# Substitutions in a minibinder against an RsmF PUA-like domain

The target is the rRNA small subunit methyltransferase F RNA-binding PUA-like domain-containing protein from the DPANN group, or possibly one domain of it.

Target sequence: MNVKFLKSGEKKKLFSELDEKFGIDKVNYLLFETGKDKIRGYSGHLTREEIMELGEIANVEIIGMYLFKKEVWGVRLSHDAVHAFSDKIKKGIFSIGKEDFDKWIRGNDIDVKCEKGAVILKYGEDFVGCGVSNGEKIFNYVPNERRIRSRG

Starting binder sequence: NIIKLLKFMIRIIDNFVKKYKDKLTPEQAAELKEMKKILEKLLAVAEANGDDDEKVSVAIAKYNENASSIYSYARDFFDQMDAIQAELQ

A model of the two together, with the target as the first chain:
């Protein structure tokens, strides 16, 4: 799998969008793309050269964390990124009640009116994920692993 | 390729120990030595079974009951290395 580290211009654009949408003003990860639209973050001991070598040998998903997905309309956070940045998320937050939370954790979309775009969902004091609103529904992008669990 | 991955992981440990030899506690050094010993055993199993990743994976799982796959083992390995590095900070 090809590993492509984000160039300074790409990071500047990404960081500006994260700050504007979510208030995230500090990203302490080495950022690289895996495939065409996912950005993975790494904060461990491997060098850029070692990460590139690993990418030629195996799936680089064995290190670091999937953080951001590039969509046509902008960036959204992965489920893990919401937790990793929970102390830095200051805006773009939509609070949900128990009924919608129960739907969300089962992998379902939520039928609520919400401003269009990526939104960080909050239940009580906890951030519970990042969804995408079309104005009348918030779509759930829970990973396949969690969807399998919620179906059981 | 599992053989290449195991060889890479062994080299990563060797480089880490060389880089941090004056900063490692005896406990950290012993942990790294044990991690390397396990990798060497897994590599020997892998090399005995050729380039068939499925056959190698089965052999490794039989040999090391704590790993469901070499890839999940590799992720734990890198997490352990990162934890040791964090302690050096």
């Amino acid at each position: 799998m090809n590993v492509k580290f984000l160039k300074s211009g790409e990071k500047k654009k990404l960081f500006s969008e994260l700050d504007e949408k979510f208030g995230i003003d500090k990203v302490n990860y080495l950022l690289f793309e895996t495939g065409k639209d996912k950005i993975r973050g790494y904060s461990g001991h491997l060098t850029r050269e070692e990460i590139m070598e690993l990418g030629e040998i195996a799936n680089v998903e064995i290190i670091g964390m999937y953080l951001f997905k590039k969509e046509v309309w902008g960036v959204r956070l992965s489920h893990d990124a919401v937790h990793a940045f929970s102390d830095k998320i200051k805006k773009g937050i939509f609070s949900i009640g128990k009924e919608d939370f129960d739907k969300w954790i089962r992998g379902n979309d939520i039928d609520v009116k919400c401003e269009k775009g990526a939104v960080i969902l909050k239940y009580g004091e906890d951030f519970v994920g990042c969804g995408v609103s079309n104005g009348e529904k918030i779509f759930n992008y829970v990973p396949n692993e969690r969807r399998i669990r919620s179906r059981g | 390729n599992i053989i290449k991955l195991l060889k890479f992981m062994i080299r990563i440990i060797d480089n880490f120990v060389k880089k941090y030899k004056d900063k490692l506690t005896p406990e950290q050094a012993a942990e790294l030595k044990e991690m390397k010993k396990i990798l060497e055993k897994l590599l020997a199993v892998a090399e005995a079974n050729g380039d068939d990743d499925e056959k190698v994976s089965v052999a490794i799982a039989k040999y090391n009951e704590n790993a469901s796959s070499i890839y999940s083992y590799a992720r734990d390995f890198f997490d352990q290395m990162d934890a040791i590095q964090a302690e050096l900070q």

Nothing here is measured: all structures and effects on binding are model predictions.

## Trial 1. Lys4Trp

Lys4, in the binder's first helix, grazes target Ile57. In the Lys4Trp variant, predicted recognition of the target is poorer than in the parent sequence, here the starting design. Tryptophan also only grazes Ile57, so its bulk appears to add no useful packing, although the contacts do not explain the decline. Lys4 stays.

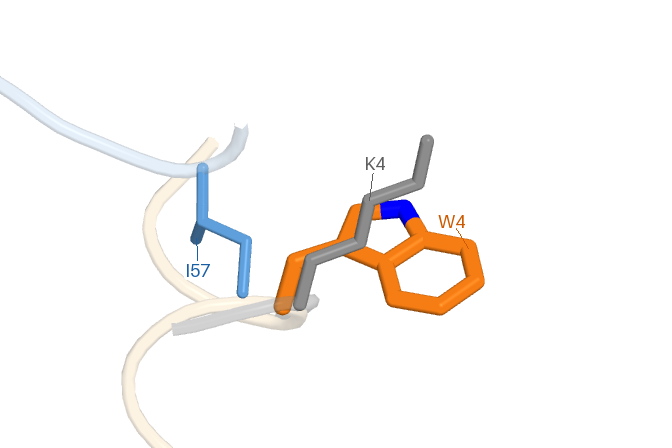
Lys4Trp beside target Ile57, with the old side chain in gray, the new one in orange and target residues in blue. In every panel, a dashed line is a polar contact in that particular model; only those that persist from model to model count as bonds in the text.

## Trial 2. Asn15Thr

Binder Asn15, in helix 1, makes marginal contact with target Glu50. Asn15Thr is predicted to bind about as well as the parent sequence. Threonine has no stable contact with the target, suggesting that the asparagine contributes little. The substitution is not adopted.

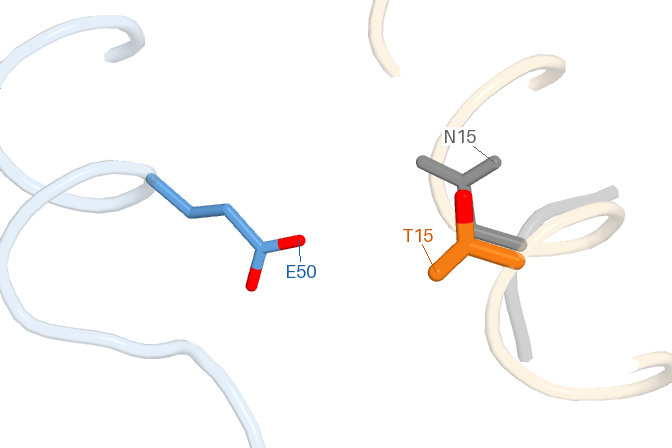
Asn15Thr with target Glu50.

## Trial 3. Phe78Leu and Asp82Ala

Both positions lie in binder helix 4. Phe78 rests against target Leu46, Ile62 and Ile63, while Asp82 contacts target Gly44 and hydrogen-bonds to Tyr42 and to the side chain and backbone of His45. Predicted affinity for the double variant is severely compromised. No reliable binding pose emerges, so new contacts cannot be assigned. Shrinking a hydrophobic anchor while removing a polar one probably undermines the interface, but their shares cannot be separated. Both substitutions are discarded.

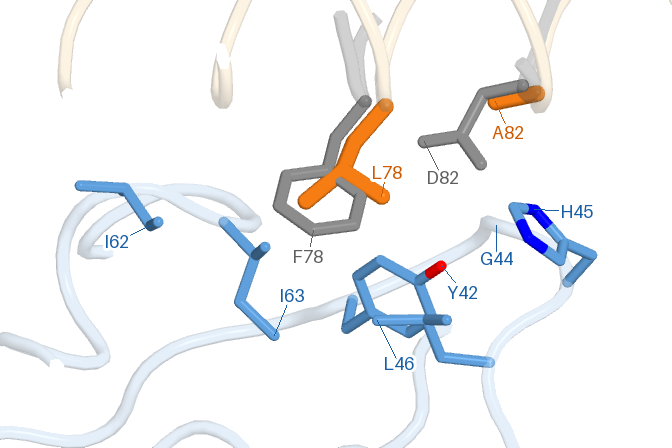
Phe78Leu and Asp82Ala with target Tyr42, Gly44, His45, Leu46, Ile62 and Ile63.

## Trial 4. Arg75Leu

Arg75, in binder helix 4, lies against target Ile62 and hydrogen-bonds to the backbone of Glu61, Ile62 and Gly64, despite the nearby positive charge of target Arg40. The model marks Arg75Leu as probably a worse binder than the parent sequence. Leucine only brushes Ile62, and binder Asp82 loses contact with target Gly44. The shorter, branched side chain seems to replace neither the packing nor the hydrogen bonds of arginine, which is retained.

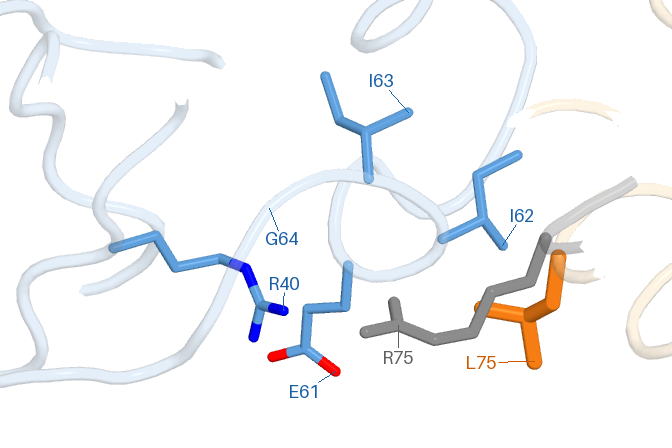
Arg75Leu with target Arg40, Glu61, Ile62 and Gly64.

## Trial 5. Asn15Lys and Ala86His

Binder Asn15 skims target Glu50, and Ala86, in helix 4, has no persistent target contact. In this variant, predicted recognition of the target is improved over the parent sequence. Lys15 forms a salt bridge with Glu50, His86 shows no stable contact, and binder Asp82 loses contact with target Gly44. Charge pairing is a plausible source of the gain, although neither substitution is tested alone. Both enter the parent sequence.

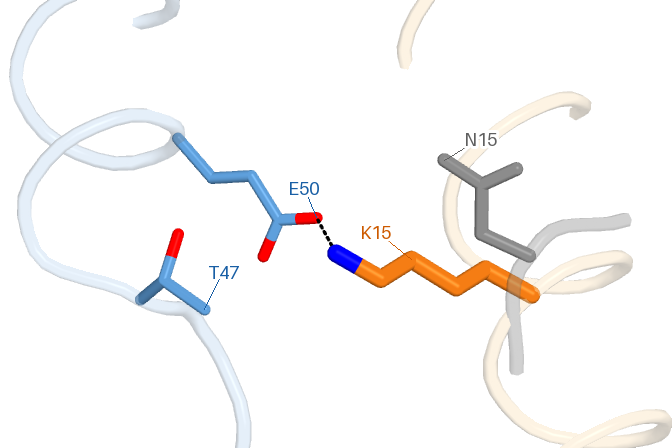
Asn15Lys with target Thr47 and Glu50.

## Trial 6. Tyr71Glu and Met81Thr

In binder helix 4, Tyr71 lightly touches target Ala58 and Ile62, and Met81 lies against target His45. Compared with the parent sequence, predicted binding of the pair is stronger. Glu71 settles against Ile62, and Thr81 adds a hydrogen bond to His45 while staying packed against it. Binder Asp82 gains packing with target Tyr42 and Gly44, whereas binder Gln85 loses its hydrogen bond to the His45 backbone. A small hydroxyl-bearing residue may suit the polar histidine ring, but either substitution could be responsible. Both are carried forward.

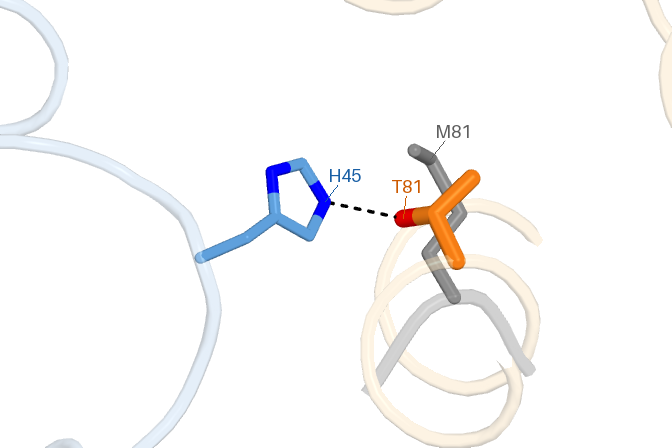
Met81Thr with target His45.

## Trial 7. Phe8His and His86Thr

Phe8, in binder helix 1, lies across target Glu50, Glu53, Leu54 and Ile57, and binder His86 now grazes target Ser43. The computed affinity of this variant is severely compromised. His8 keeps the same neighbors and adds a hydrogen bond to the Glu50 backbone, while Thr86 makes no lasting contact. The contacts alone do not explain so large a loss. Burying a polar ring against Leu54 and Ile57 may be costly, though Thr86 could also contribute. Neither is kept.

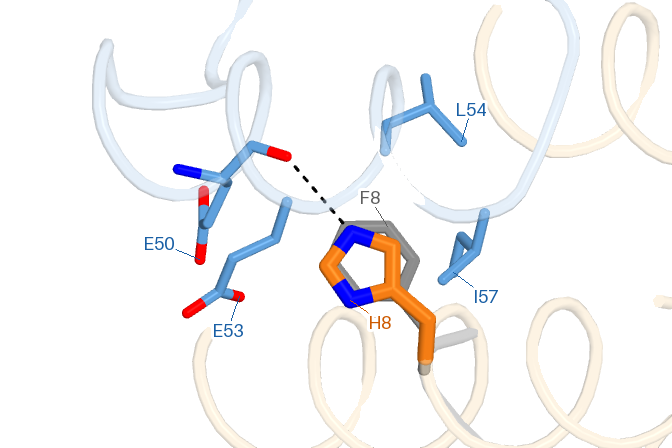
Phe8His with target Glu50, Glu53, Leu54 and Ile57.

## Trial 8. Phe16Ala and Arg75Phe

Phe16, in binder helix 1, leans on target His45, and binder Arg75 engages Ile62 and the target backbone around it. The model rates the pair as probably a worse binder than the parent sequence. Ala16 loses touch with the target, and binder Thr81 loses its hold on His45. Phe75 contacts target Ile62 and Arg149 without the backbone hydrogen bonds. Binder Asn1 gains a backbone hydrogen bond with target Ile57, and binder Phe78 reaches target Leu54. These gains seem insufficient to offset the losses around His45, at position 75, or both. The parent sequence stands.

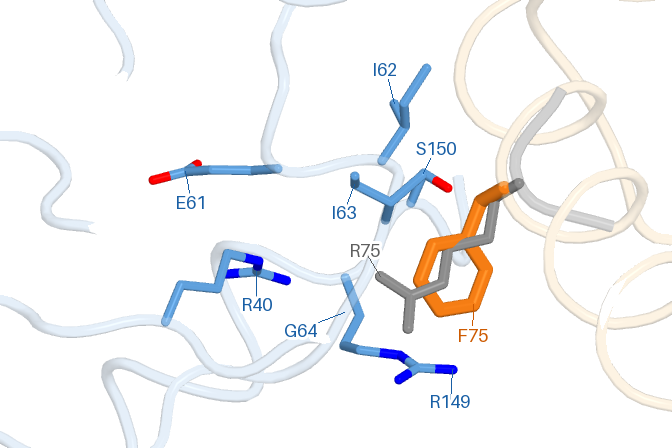
Arg75Phe with target Arg40, Glu61, Ile62, Gly64 and Arg149.

## Trial 9. Phe78Ala

Binder Phe78 covers the hydrophobic patch formed by target Leu46, Ile62 and Ile63. In the Phe78Ala variant, modelled recognition of the target is poorer than in the parent sequence. Alanine retains only a faint contact with Ile63, and binder Asp82 no longer packs against target Tyr42. A methyl group is probably too small to fill the space left by the ring. Phe78 is retained.

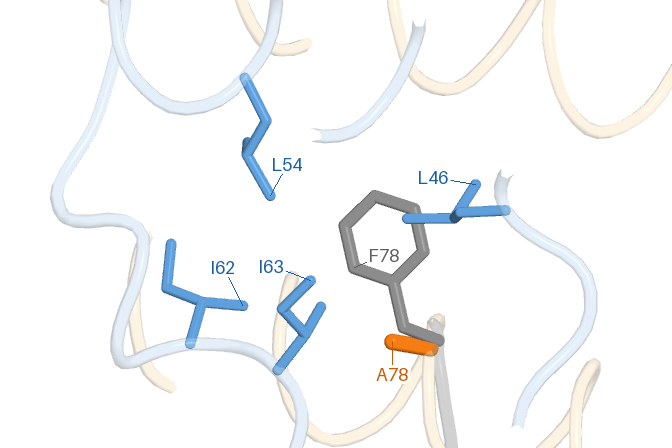
Phe78Ala with target Leu46, Leu54, Ile62 and Ile63.

## Trial 10. Arg75Met

Binder Arg75 combines packing against target Ile62 with backbone hydrogen bonds, close to target Arg40. Relative to the parent sequence, predicted binding of Arg75Met is essentially equivalent. Methionine makes none of those hydrogen bonds but lies against target Ile62 and Arg149. Its long, flexible chain may preserve packing that leucine cannot, and removing the like charge near Arg40 may offset the lost bonds. With no clear gain, Arg75 stays.

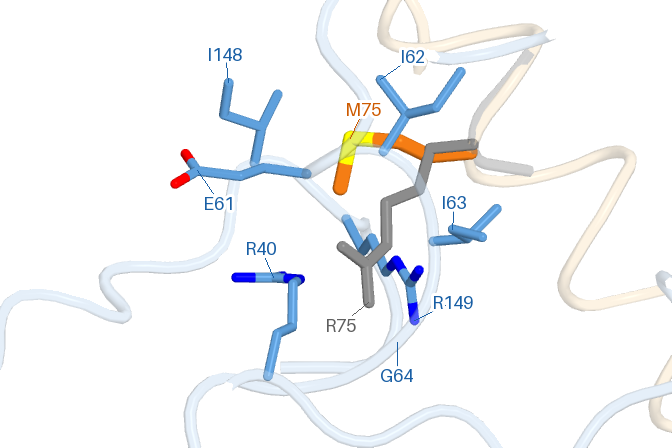
Arg75Met with target Arg40, Glu61, Ile62, Gly64 and Arg149.

## Trial 11. Gln85Tyr

Gln85, near the end of binder helix 4, rests against target His45. Predicted affinity for Gln85Tyr is improved. Tyrosine contacts both His45 and the adjacent Gly44. A flat ring probably suits this loop because glycine, lacking a side chain, leaves backbone exposed for close packing. Tyr85 joins the parent sequence.

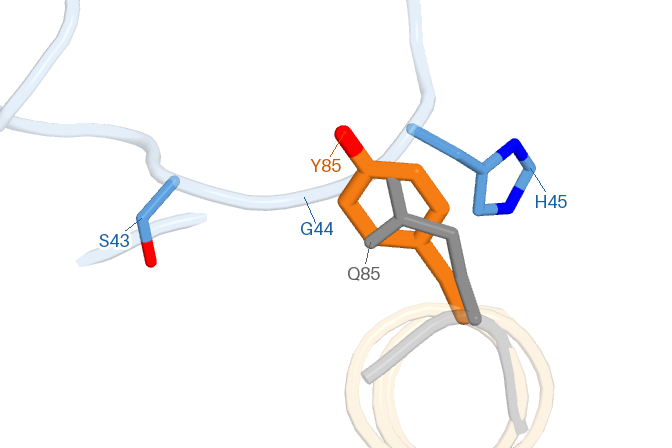
Gln85Tyr with target Ser43, Gly44 and His45.

## Trial 12. Asp82Glu

Binder Asp82 contacts target Tyr42 and Gly44 and hydrogen-bonds to Tyr42 and the His45 backbone. The model classes Asp82Glu as probably a neutral change. Glutamate keeps the packing and the Tyr42 hydrogen bond but loses the bond to His45. A carboxylate able to reach Tyr42 may matter more than exact side-chain length. Asp82 remains.

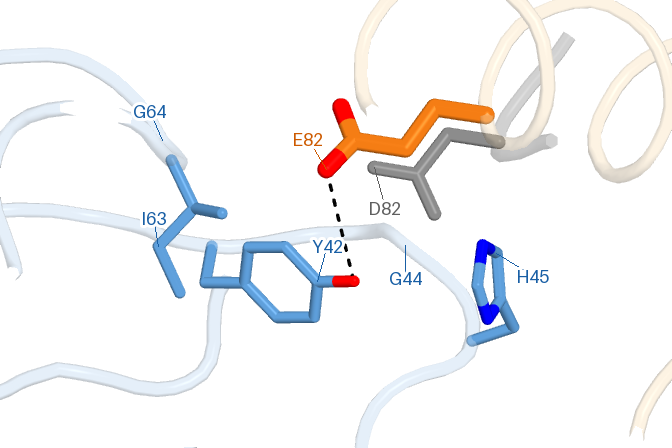
Asp82Glu with target Tyr42, Gly44 and His45.

## Trial 13. Lys15Trp and Glu71Asp

Binder Lys15 forms a salt bridge with target Glu50, and binder Glu71 lies against target Ile62. In this variant, predicted recognition of the target is about equal to that of the parent sequence. Trp15 only skims Glu50, while Asp71 maintains the Ile62 contact. Unless the substitutions offset each other, the salt bridge appears dispensable, which cautions against crediting it with the gain in trial 5. Neither is adopted.

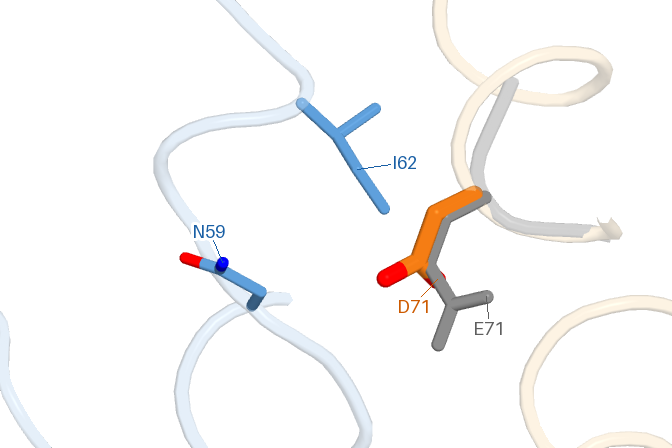
Glu71Asp with target Asn59 and Ile62.

## Trial 14. Gln28His and Lys37Glu

Gln28 and Lys37 lie in binder helix 2, without stable target contacts. Against the parent sequence, computed binding of the pair is roughly equivalent. The new residues also stay clear of the target, which probably explains why even a charge reversal is tolerated. The parent sequence is unchanged.

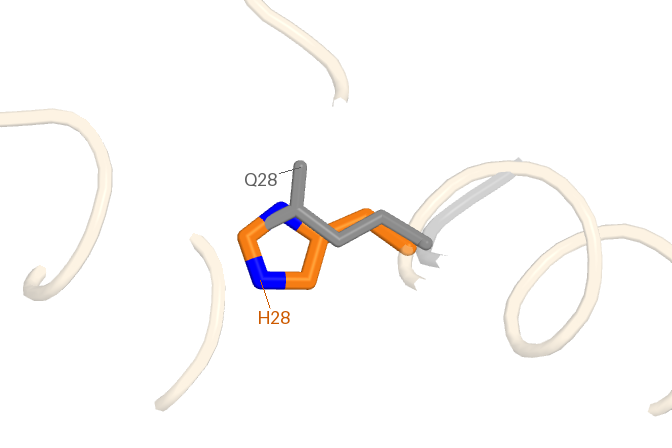
Gln28His, with no target residue near enough to be drawn.

## Trial 15. Arg75Leu and Phe78Met

Binder Arg75 and Phe78 both contact target Ile62, with Arg75 also bonding to the nearby backbone and Phe78 reaching Leu46 and Ile63. Predicted affinity for the double variant is compromised. Leu75 only brushes Ile62, and Met78 keeps Ile62 and Ile63 but misses Leu46. Binder Glu71 and Ala74 lose contact with Ile62, as does binder Asp82 with target Gly44, suggesting looser seating of helix 4. Arg75Leu is unfavorable alone in an earlier parent sequence, so the effect of Met78 is unresolved. Both are dropped.

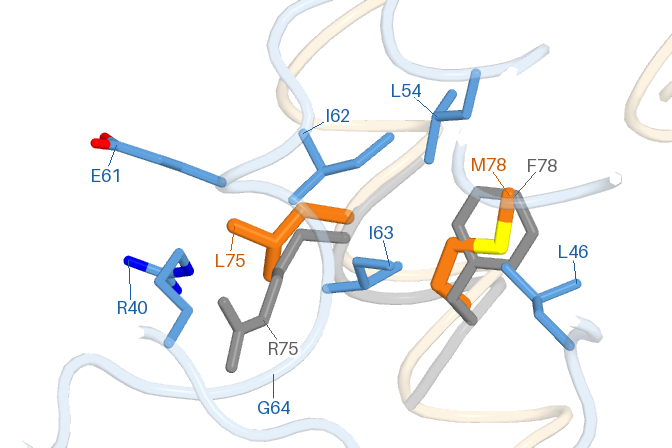
Arg75Leu and Phe78Met with target Leu46, Glu61, Ile62, Ile63 and Gly64.

## Trial 16. Phe16Arg and Arg75Val

Binder Phe16 contacts target His45, and binder Arg75 spans the target backbone at Glu61, Ile62 and Gly64. The model labels this variant as probably a worse binder than the parent sequence. Arg16 contacts His45, hydrogen-bonds to its side chain and backbone, and forms a salt bridge with target Glu50. Binder Asp82 also gains contact and a hydrogen bond with His45. However, Val75 retains only packing with Ile62, and binder Ala74, Thr81 and Tyr85 lose packing with target Ile62, His45 and Gly44, respectively. A short residue at 75 is a plausible cause, though Arg16 may also unsettle its neighbors. Neither is carried forward.

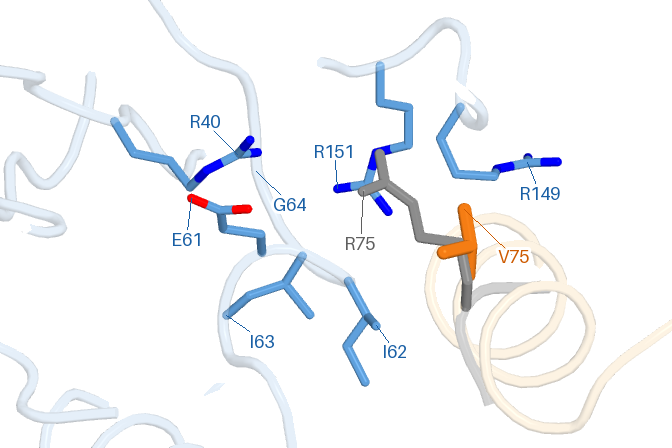
Arg75Val with target Arg40, Glu61, Ile62 and Gly64.

## Trial 17. Tyr85His

Binder Tyr85 lies over target Gly44 and His45. In the Tyr85His variant, predicted recognition of the target roughly matches that of the parent sequence. Histidine preserves both contacts, suggesting that a flat ring matters more here than the tyrosine hydroxyl. Tyr85 is kept.

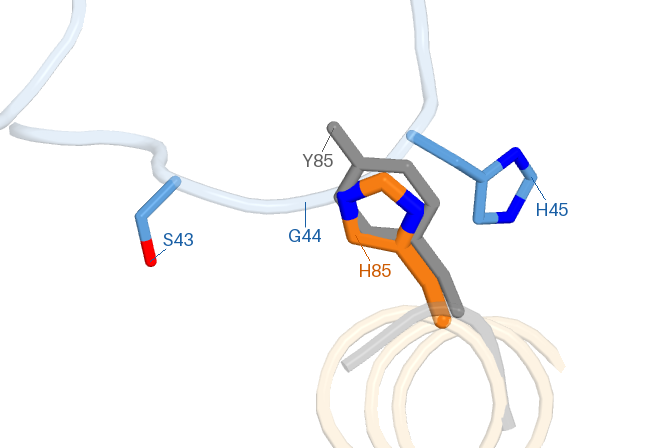
Tyr85His with target Ser43, Gly44 and His45.

## Final design

The best design overall, from trial 11, carries Asn15Lys, Tyr71Glu, Met81Thr, Gln85Tyr and Ala86His. It is predicted to bind far better than the starting design, with a confidently modelled interface in which binder His86 also contacts target Ser43 and hydrogen-bonds to its backbone.

Final binder sequence: NIIKLLKFMIRIIDKFVKKYKDKLTPEQAAELKEMKKILEKLLAVAEANGDDDEKVSVAIAKYNENASSIESYARDFFDQTDAIYHELQ

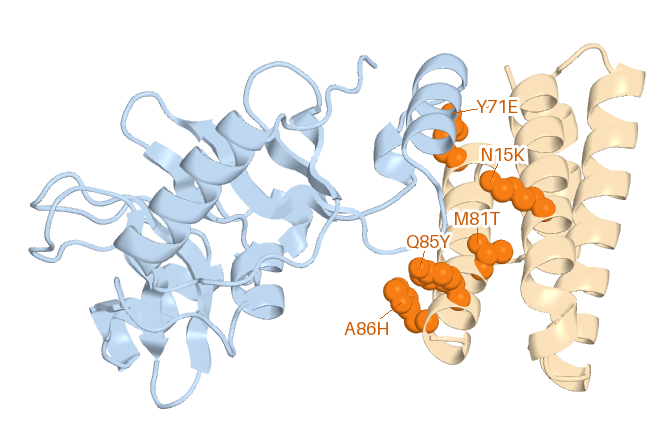
The final complex, with the target in pale blue, the binder in pale orange and side chains that differ from the starting design as orange spheres.

## What the predictions favor

Binder helices 1 and 4 carry the interface. The predictions favor phenylalanine at binder position 78, over target Leu46, Ile62 and Ile63, and, on less direct evidence, at position 8, against target Leu54 and Ile57. Beside target Ile62, binder position 75 does best with a long, flexible residue, either arginine or methionine.

Along the target's Tyr42 to His45 stretch, the favored binder residues are a carboxylate at 82 and a ring such as tyrosine or histidine at 85. Binder Thr81, Glu71, Lys15 and His86 belong to favorable pairs, without individual proof of benefit.

The predictions argue against tryptophan at binder position 4, leucine at 75 and alanine at 78. Combinations that put histidine at 8, replace Phe16 along with Arg75, or strip both Phe78 and Asp82 also fare poorly, in some cases despite new hydrogen bonds.